The target is an ArsR family transcriptional regulator from Alphaproteobacteria.

Target sequence: MVQVSDTTLDALFHALADPTRRAIVRMLAERPHGLGELALVFPMSSVAVSKHVRTLETAGLVTRQVRGRSHLCSLEPMALLAAHRWLQAYEIFWIERLDALEGLLAEMKREAGPS

Starting nanobody binder, numbered sequentially like the target: QVQLQESGGGLVQAGGSLRLSCAASGITIRGNYLAWYRQTPGKQRERIAIIYLSTIINYVDSVKGRFTISRDDAKNTMYLQMNSLIPEDTAVYYCNLIEAEYDDIEDFWGRGTQVTVSS

Backbone model:
Amino acid sequence: MVQVSDTTLDALFHALADPTRRAIVRMLAERPHGLGELALVFPMSSVAVSKHVRTLETAGLVTRQVRGRSHLCSLEPMALLAAHRWLQAYEIFWIERLDALEGLLAEMKREAGPS
Amino acid sequence: QVQLQESGGGLVQAGGSLRLSCAASGITIRGNYLAWYRQTPGKQRERIAIIYLSTIINYVDSVKGRFTISRDDAKNTMYLQMNSLIPEDTAVYYCNLIEAEYDDIEDFWGRGTQVTVSS
Repeated sequence: MVQVSDTTLDALFHALADPTRRAIVRMLAERPHGLGELALVFPMSSVAVSKHVRTLETAGLVTRQVRGRSHLCSLEPMALLAAHRWLQAYEIFWIERLDALEGLLAEMKREAGPS
Repeated sequence: QVQLQESGGGLVQAGGSLRLSCAASGITIRGNYLAWYRQTPGKQRERIAIIYLSTIINYVDSVKGRFTISRDDAKNTMYLQMNSLIPEDTAVYYCNLIEAEYDDIEDFWGRGTQVTVSS
């Protein structure tokens, strides 16, 4: 049985409890991005974006590779595993409801027809 | 040859709405950063909205809640819906596409479209 420490889980949820940091994770899930590139999309200073990236690095979600002048940020998707396993423990509360909804939506599509 | 063509600008009364379009040719918008800038005389261009993917969207405070940026990758076109316009929104609006591949960043710009909001 693999046990995740409370400190690891705290760091993960703290890092993810911010809309800017969740957006950064979504961008990095698509591909690595330069630090300057990440700063393009947010209405805040490049220093503020860098601070968000450091919070993600501290949580183990992001690694940084320096190539010349460039700081390439990459997602560490395995670091999300602790949060995923925590949520997975509770999926019994909604799995049956999602199956039932899926059947209902399929029936509604047929009754509504195309358009 | 990459071209960005803005349309939808014009004269509108305060409180009114306009929808700007930016059609791209010679490059796909899919996977690229798209932004709207505006410029008033004597000032530097100001980025007012940026979109990456369909889900990562940011606005400057002065337009938040009134303007909506969107993209249609299949039509290779970006939009800016501008509601509740005020005279301070009067400016030339520019479409911007940023093609970025790690360290390689290249900007493409439209010619701009005038928006004039009368009181």

All structures here are computed, and the effect of each substitution is inferred from those predictions, not measured.

## Design 1: position 99

Is it true that E to K at binder position 99 is expected to weaken binding relative to the starting design?

Prediction: No, binding is comparable. Neither side chain at this CDR3 position keeps a steady contact with the target, which probably explains why reversing the charge matters so little. The starting design remains the running best.

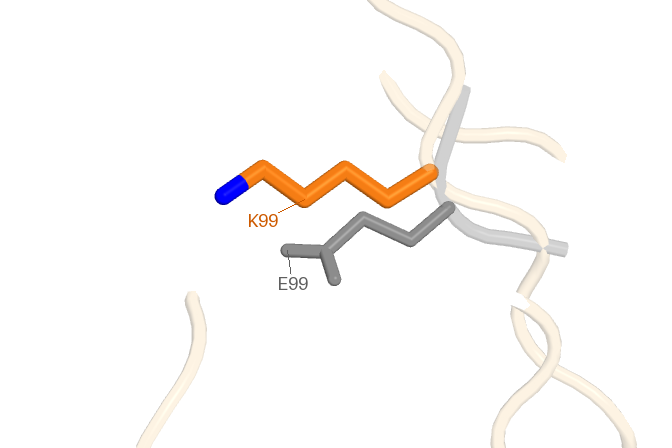
E to K at position 99, with the old side chain gray and the new one orange; target residues, blue in these close-ups, are too distant to appear. In every panel, a dashed line is a polar contact in that particular model; only those that persist from model to model count as bonds in the text.

## Design 2: positions 58 and 102

Were the binder to carry N to H at position 58 and Y to D at position 102, how would it fare?

Prediction: Likely worse than the running best. In CDR2, N58 hydrogen-bonds to the backbone of target V41 and rests against P43, while Y102 in CDR3 lies against target L72. Histidine may miss that hydrogen bond, and aspartate is a poor partner for leucine. The variant cannot be placed reliably on the target, and neither substitution can be blamed alone. Both are dropped.

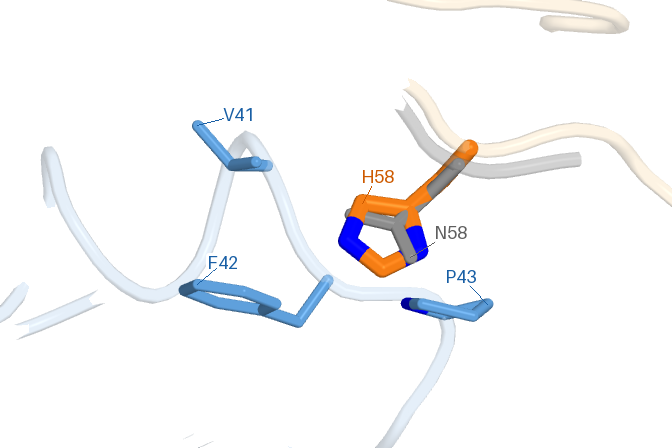
N to H at position 58, with target V41, F42 and P43.

## Design 3: positions 33 and 50

Is the interaction likely to be reinforced by Y to H at position 33 together with I to R at position 50?

Prediction: No, it is likely undermined severely. The binder's Y33, in CDR1, sits against target M27, E37 and V41 and hydrogen-bonds to target H33 and E37. Its I50, in CDR2, covers target L40 and V41. A smaller polar ring and a charged chain probably suit this largely hydrophobic patch poorly, though their effects cannot be separated here. No dependable binding arrangement emerges, and neither is kept.

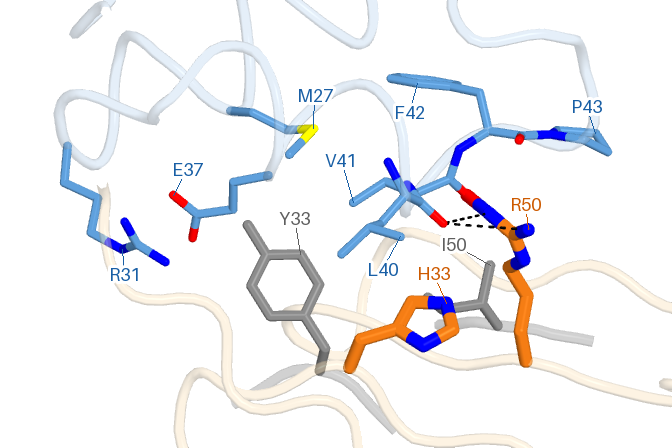
Y to H at position 33 and I to R at position 50, with target M27, R31, E37 and L40 through P43.

## Design 4: position 103

How does D to Y at position 103 affect the binder compared with the running best?

Prediction: It probably underperforms by a wide margin. D103, in CDR3, hydrogen-bonds to S70 on a target strand. Tyrosine replaces a compact carboxylate with a bulky ring, which may neither fit nor reproduce that bond. The variant's position on the target is uncertain, and aspartate stays.

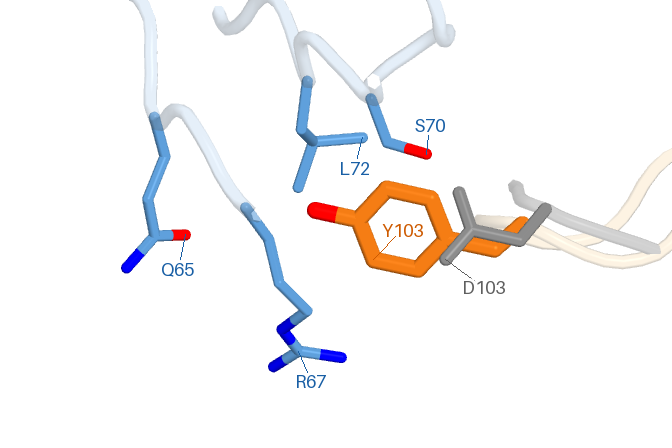
D to Y at position 103, with target Q65, R67, S70 and L72.

## Design 5: position 100

Would the variant with A to S at position 100 be expected to bind less well than the running best?

Prediction: No, about as well. A100, in CDR3, touches target E37 and hydrogen-bonds through its backbone to target R31. Serine keeps the contact with E37 and hydrogen-bonds to both residues. The added bond may only repay the cost of taking a hydroxyl out of water. The substitution is not carried forward.

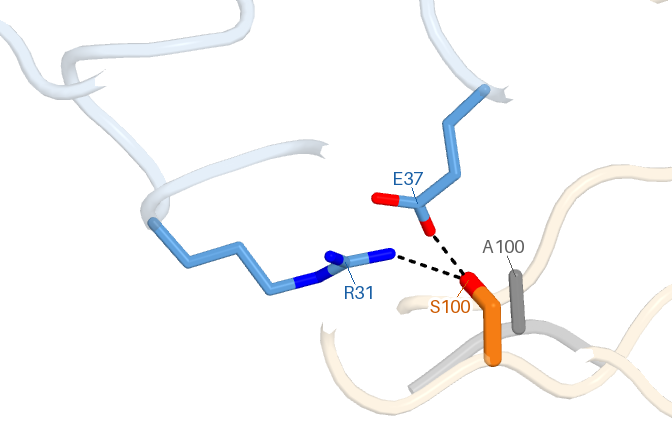
A to S at position 100, with target R31 and E37.

## Design 6: position 105

Is it true that I to M at position 105 lowers predicted binding?

Prediction: No, it binds more strongly. I105, in CDR3, has no lasting contact with the target, whereas methionine reaches target E37. Nearby, binder D103 gains contact with target G34 and S70 and a hydrogen bond to the E37 backbone. The longer, unbranched side chain seems to help the loop settle against the target. This design becomes the running best.

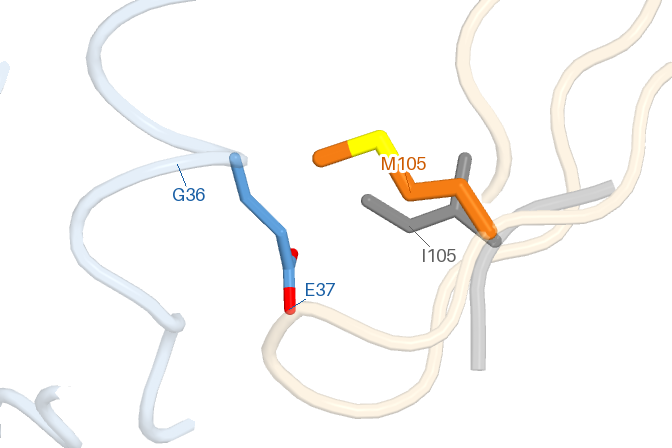
I to M at position 105, with target G36 and E37.

## Design 7: position 33

Were the binder to carry Y to W at position 33, how would it compare with the running best?

Prediction: Likely far worse. Tryptophan touches the same target residues as tyrosine now does, M27, E37, L40 and V41, but lacks its hydrogen bonds to target H33 and E37. Binder I56 gains contact with target R26, while Y52, Y102 and D103 lose links to target E30, E37 and G34, respectively. These scattered changes suggest that the larger ring shifts the surrounding loops. Tyrosine is retained.

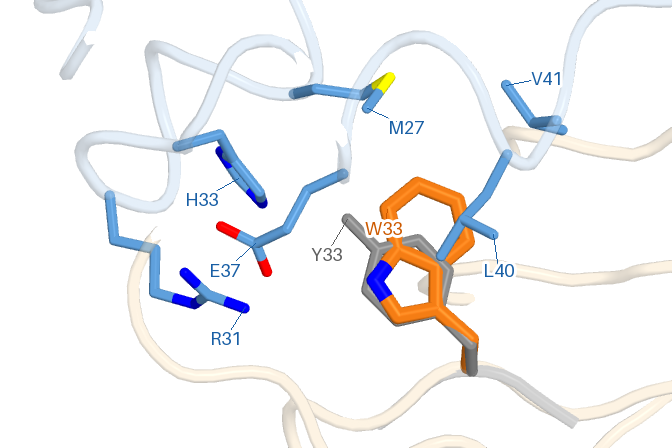
Y to W at position 33, with target M27, R31, H33, E37, L40 and V41.

## Design 8: position 52

Is the interaction likely to be reinforced by Y to E at position 52?

Prediction: No, it is likely weakened greatly. Y52, in CDR2, lies against target M27 and H33 and hydrogen-bonds to E30 and H33. Glutamate gives up the ring's broad surface and would put a negative charge near E30, both plausible costs. No trustworthy complex is predicted, and the substitution is discarded.

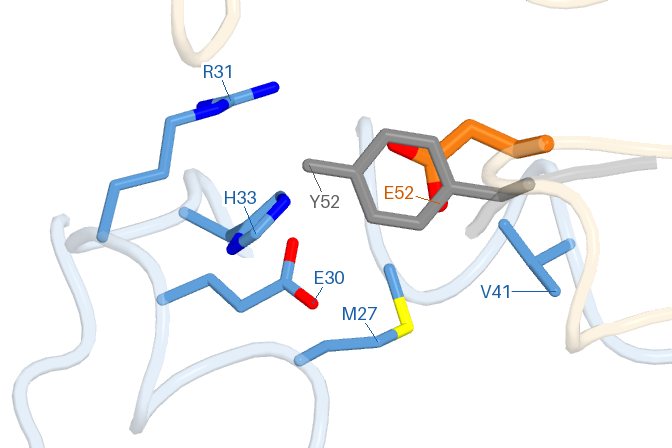
Y to E at position 52, with target M27, E30, R31, H33 and V41.

## Design 9: position 33

How does Y to H at position 33, on its own, affect the binder?

Prediction: It probably falls far below the running best. With I50 intact, histidine alone is enough to leave the binder without a reliable placement. Its smaller, more polar ring probably covers target M27, L40 and V41 less well than tyrosine does. The running best is unchanged.

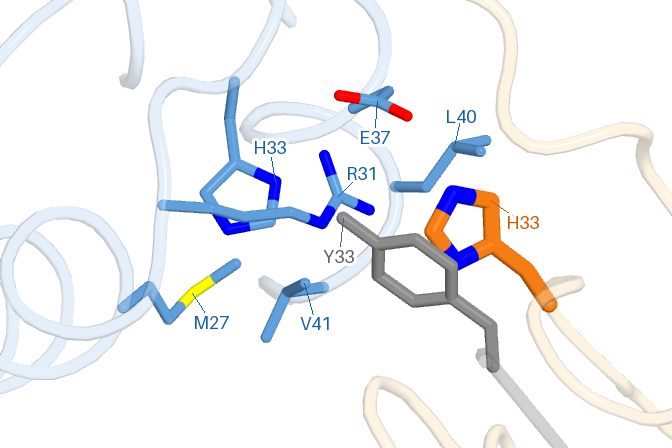
Y to H at position 33, with target M27, R31, H33, E37, L40 and V41.

## Design 10: position 55

Would the variant with T to E at position 55 be expected to bind less well than the running best?

Prediction: Yes, much less well. T55, in CDR2, hydrogen-bonds to target R26. Glutamate might seem a natural partner for arginine, yet the variant finds no convincing position on the target. The contacts do not explain the loss, and threonine stays.

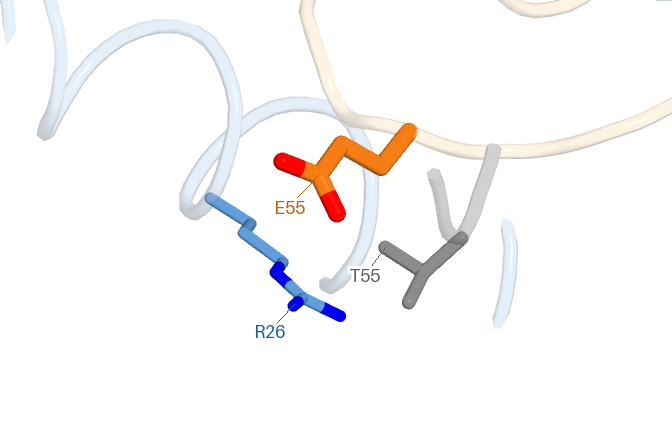
T to E at position 55, with the variant laid onto the earlier design's pose beside target R26.

## Design 11: position 103

Is it true that D to S at position 103 weakens predicted binding?

Prediction: Yes, it does. D103 now touches target G34 and S70 and hydrogen-bonds to the backbone of G36 and E37. Serine holds none of these contacts, and binder Y102 also loses its links to target E37 and L72. Since both a larger and a smaller replacement fare poorly, aspartate's reach and charge appear to anchor the loop. It is retained.

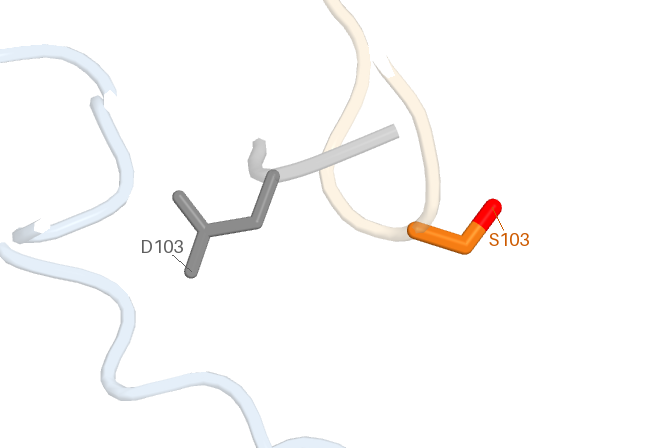
D to S at position 103, with the old binder laid onto the new pose and no target residue near enough to draw.

## Design 12: position 33

Were the binder to carry Y to F at position 33, how would it fare?

Prediction: Likely better than the running best. Phenylalanine keeps the packing against target M27, E37, L40 and V41 while giving up the hydrogen bonds to target H33 and E37. Bonds from binder Y52 to target E30 and from D103 to the E37 backbone also disappear, so the contacts alone do not explain the gain. Taken with tryptophan and histidine, the result suggests that ring size and hydrophobicity matter more here than hydrogen bonding. F33 joins M105 in the new running best.

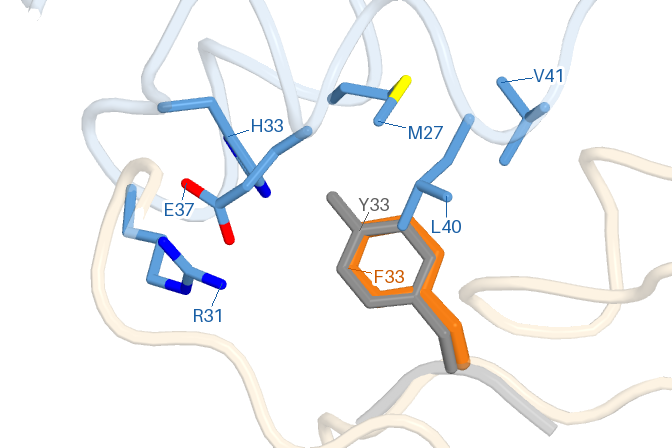
Y to F at position 33, with target M27, R31, H33, E37, L40 and V41.

## Design 13: position 105

Is the interaction likely to be reinforced by M to N at position 105?

Prediction: No, it is likely undermined. M105 now stretches across target G36, E37 and L40, whereas asparagine only grazes E37. Like the original isoleucine, it seems to lack the reach, and its polar amide is less suited to leucine. Methionine stays.

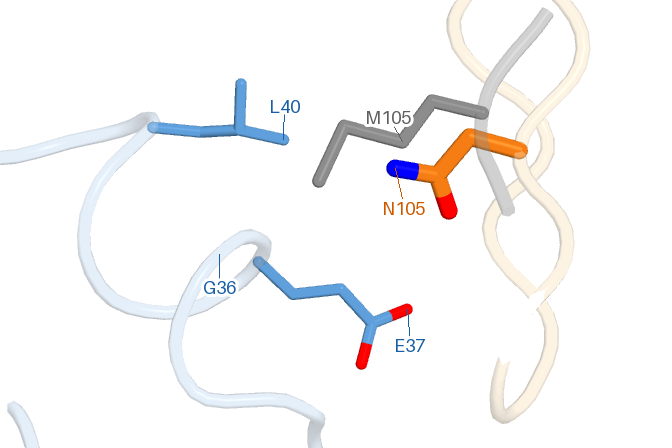
M to N at position 105, with target G36, E37 and L40.

## Design 14: position 100

How does A to F at position 100 affect the binder compared with the running best?

Prediction: It probably underperforms badly. Alanine touches target E37, and phenylalanine adds contact with L40. However, binder M105 loses its hold on target G36 and E37, and Y102 loses its backbone hydrogen bond to E37. The ring appears to crowd out its neighbors in a space that accommodates alanine or serine. It is not kept.

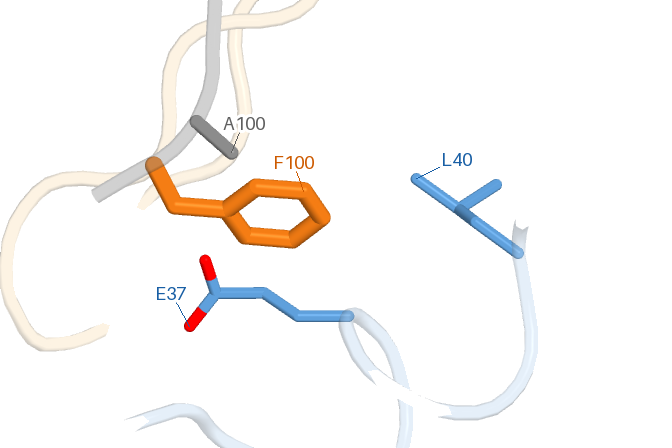
A to F at position 100, with target E37 and L40.

## Design 15: positions 50 and 53

Would the variant with I to H at position 50 and L to D at position 53 be expected to bind less well?

Prediction: Yes, far less well than the running best. In CDR2, I50 rests on target L40 and V41, and L53 against target E30. Histidine would bring polarity to a hydrophobic patch, and aspartate could repel E30. The variant has no dependable placement, and either substitution or both could be responsible. Neither is carried forward.

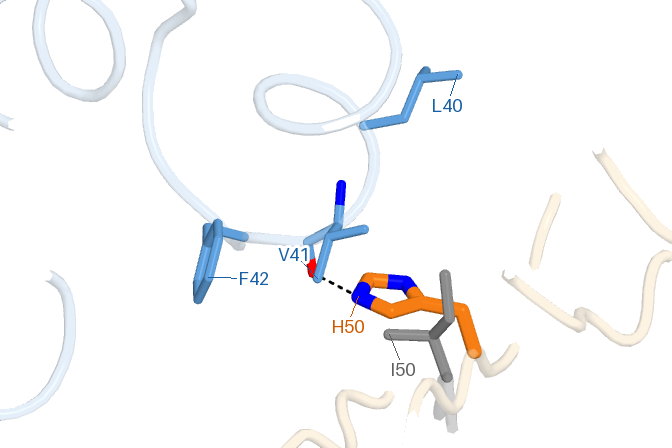
I to H at position 50, with target L40, V41 and F42.

## Design 16: position 102

Is it true that Y to R at position 102 reduces predicted binding?

Prediction: Yes, binding is weaker. Y102 lies against target P32 and L72, and its backbone hydrogen-bonds to E37. Arginine makes no stable contact, suggesting that these nonpolar partners prefer a ring to a charge. Binder Y52 gains contacts with target R31 and V41, and E101 with R31, but F33 loses target M27 and A100 loses E37. Tyrosine stays.

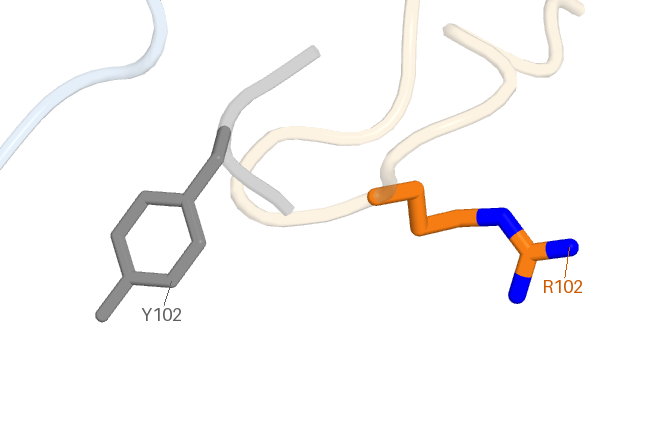
Y to R at position 102, with the old binder laid onto the new pose and no target residue near enough to draw.

## Design 17: positions 54 and 100

Were the binder to carry S to P at position 54 and A to S at position 100, how would it fare?

Prediction: Likely better than the running best. Serine 100 keeps alanine's contact with target E37 and adds hydrogen bonds to E37 and, through its backbone, to R31. Binder D103 gains contact with target G36 and hydrogen bonds to the L35 backbone and E37. Neither residue at position 54 steadily touches the target, though proline may stiffen CDR2. Serine 100 alone made little difference in an earlier background, so the credit cannot be divided. Both are kept.

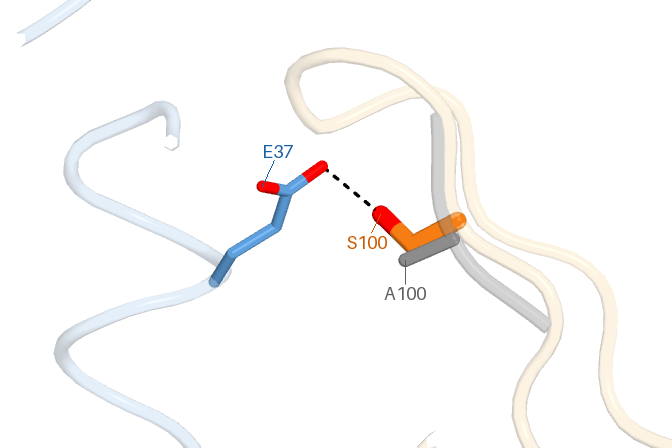
A to S at position 100, with target E37.

## What the target wants

The best design overall carries F33, P54, S100 and M105. It is predicted to bind far better than the starting design, with moderate confidence in the modelled interface.

Final sequence: QVQLQESGGGLVQAGGSLRLSCAASGITIRGNFLAWYRQTPGKQRERIAIIYLPTIINYVDSVKGRFTISRDDAKNTMYLQMNSLIPEDTAVYYCNLIESEYDDMEDFWGRGTQVTVSS

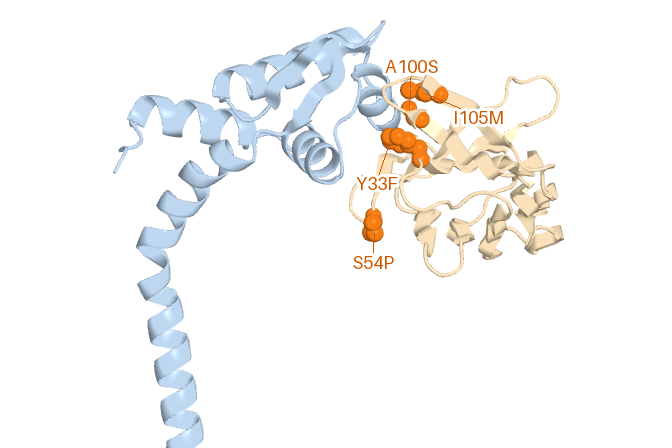
The final complex, with the target pale blue, the binder pale orange and side chains that differ from the start as orange spheres.

The predictions favor hydrophobic cover for target M27, L40 and V41, centered on phenylalanine at binder position 33 and supported by I50, Y52 and I56. Binder L53 and T55 meet target R26, while N58 and framework R47 hydrogen-bond to the backbone of target V41 and L40, respectively. Of these supporting residues, only Y52 and T55 are tested individually.

In CDR3, the predictions favor a small residue at 100 beside target E37, tyrosine at 102 against P32 and L72, aspartate at 103 bonding to the backbone from L35 to E37 and to S70, and a long, flexible hydrophobic chain at 105 across G36, E37 and L40. Aspartate is preferred despite lying near the like charge of E37.

They disfavor tryptophan or histidine at 33, glutamate at 52 or 55, bulk at 100, arginine at 102, tyrosine or serine at 103, and a short polar residue at 105. Paired designs also caution against polar replacements at 50. Throughout, a well-fitting side chain appears to matter more than an added hydrogen bond or a seemingly complementary charge.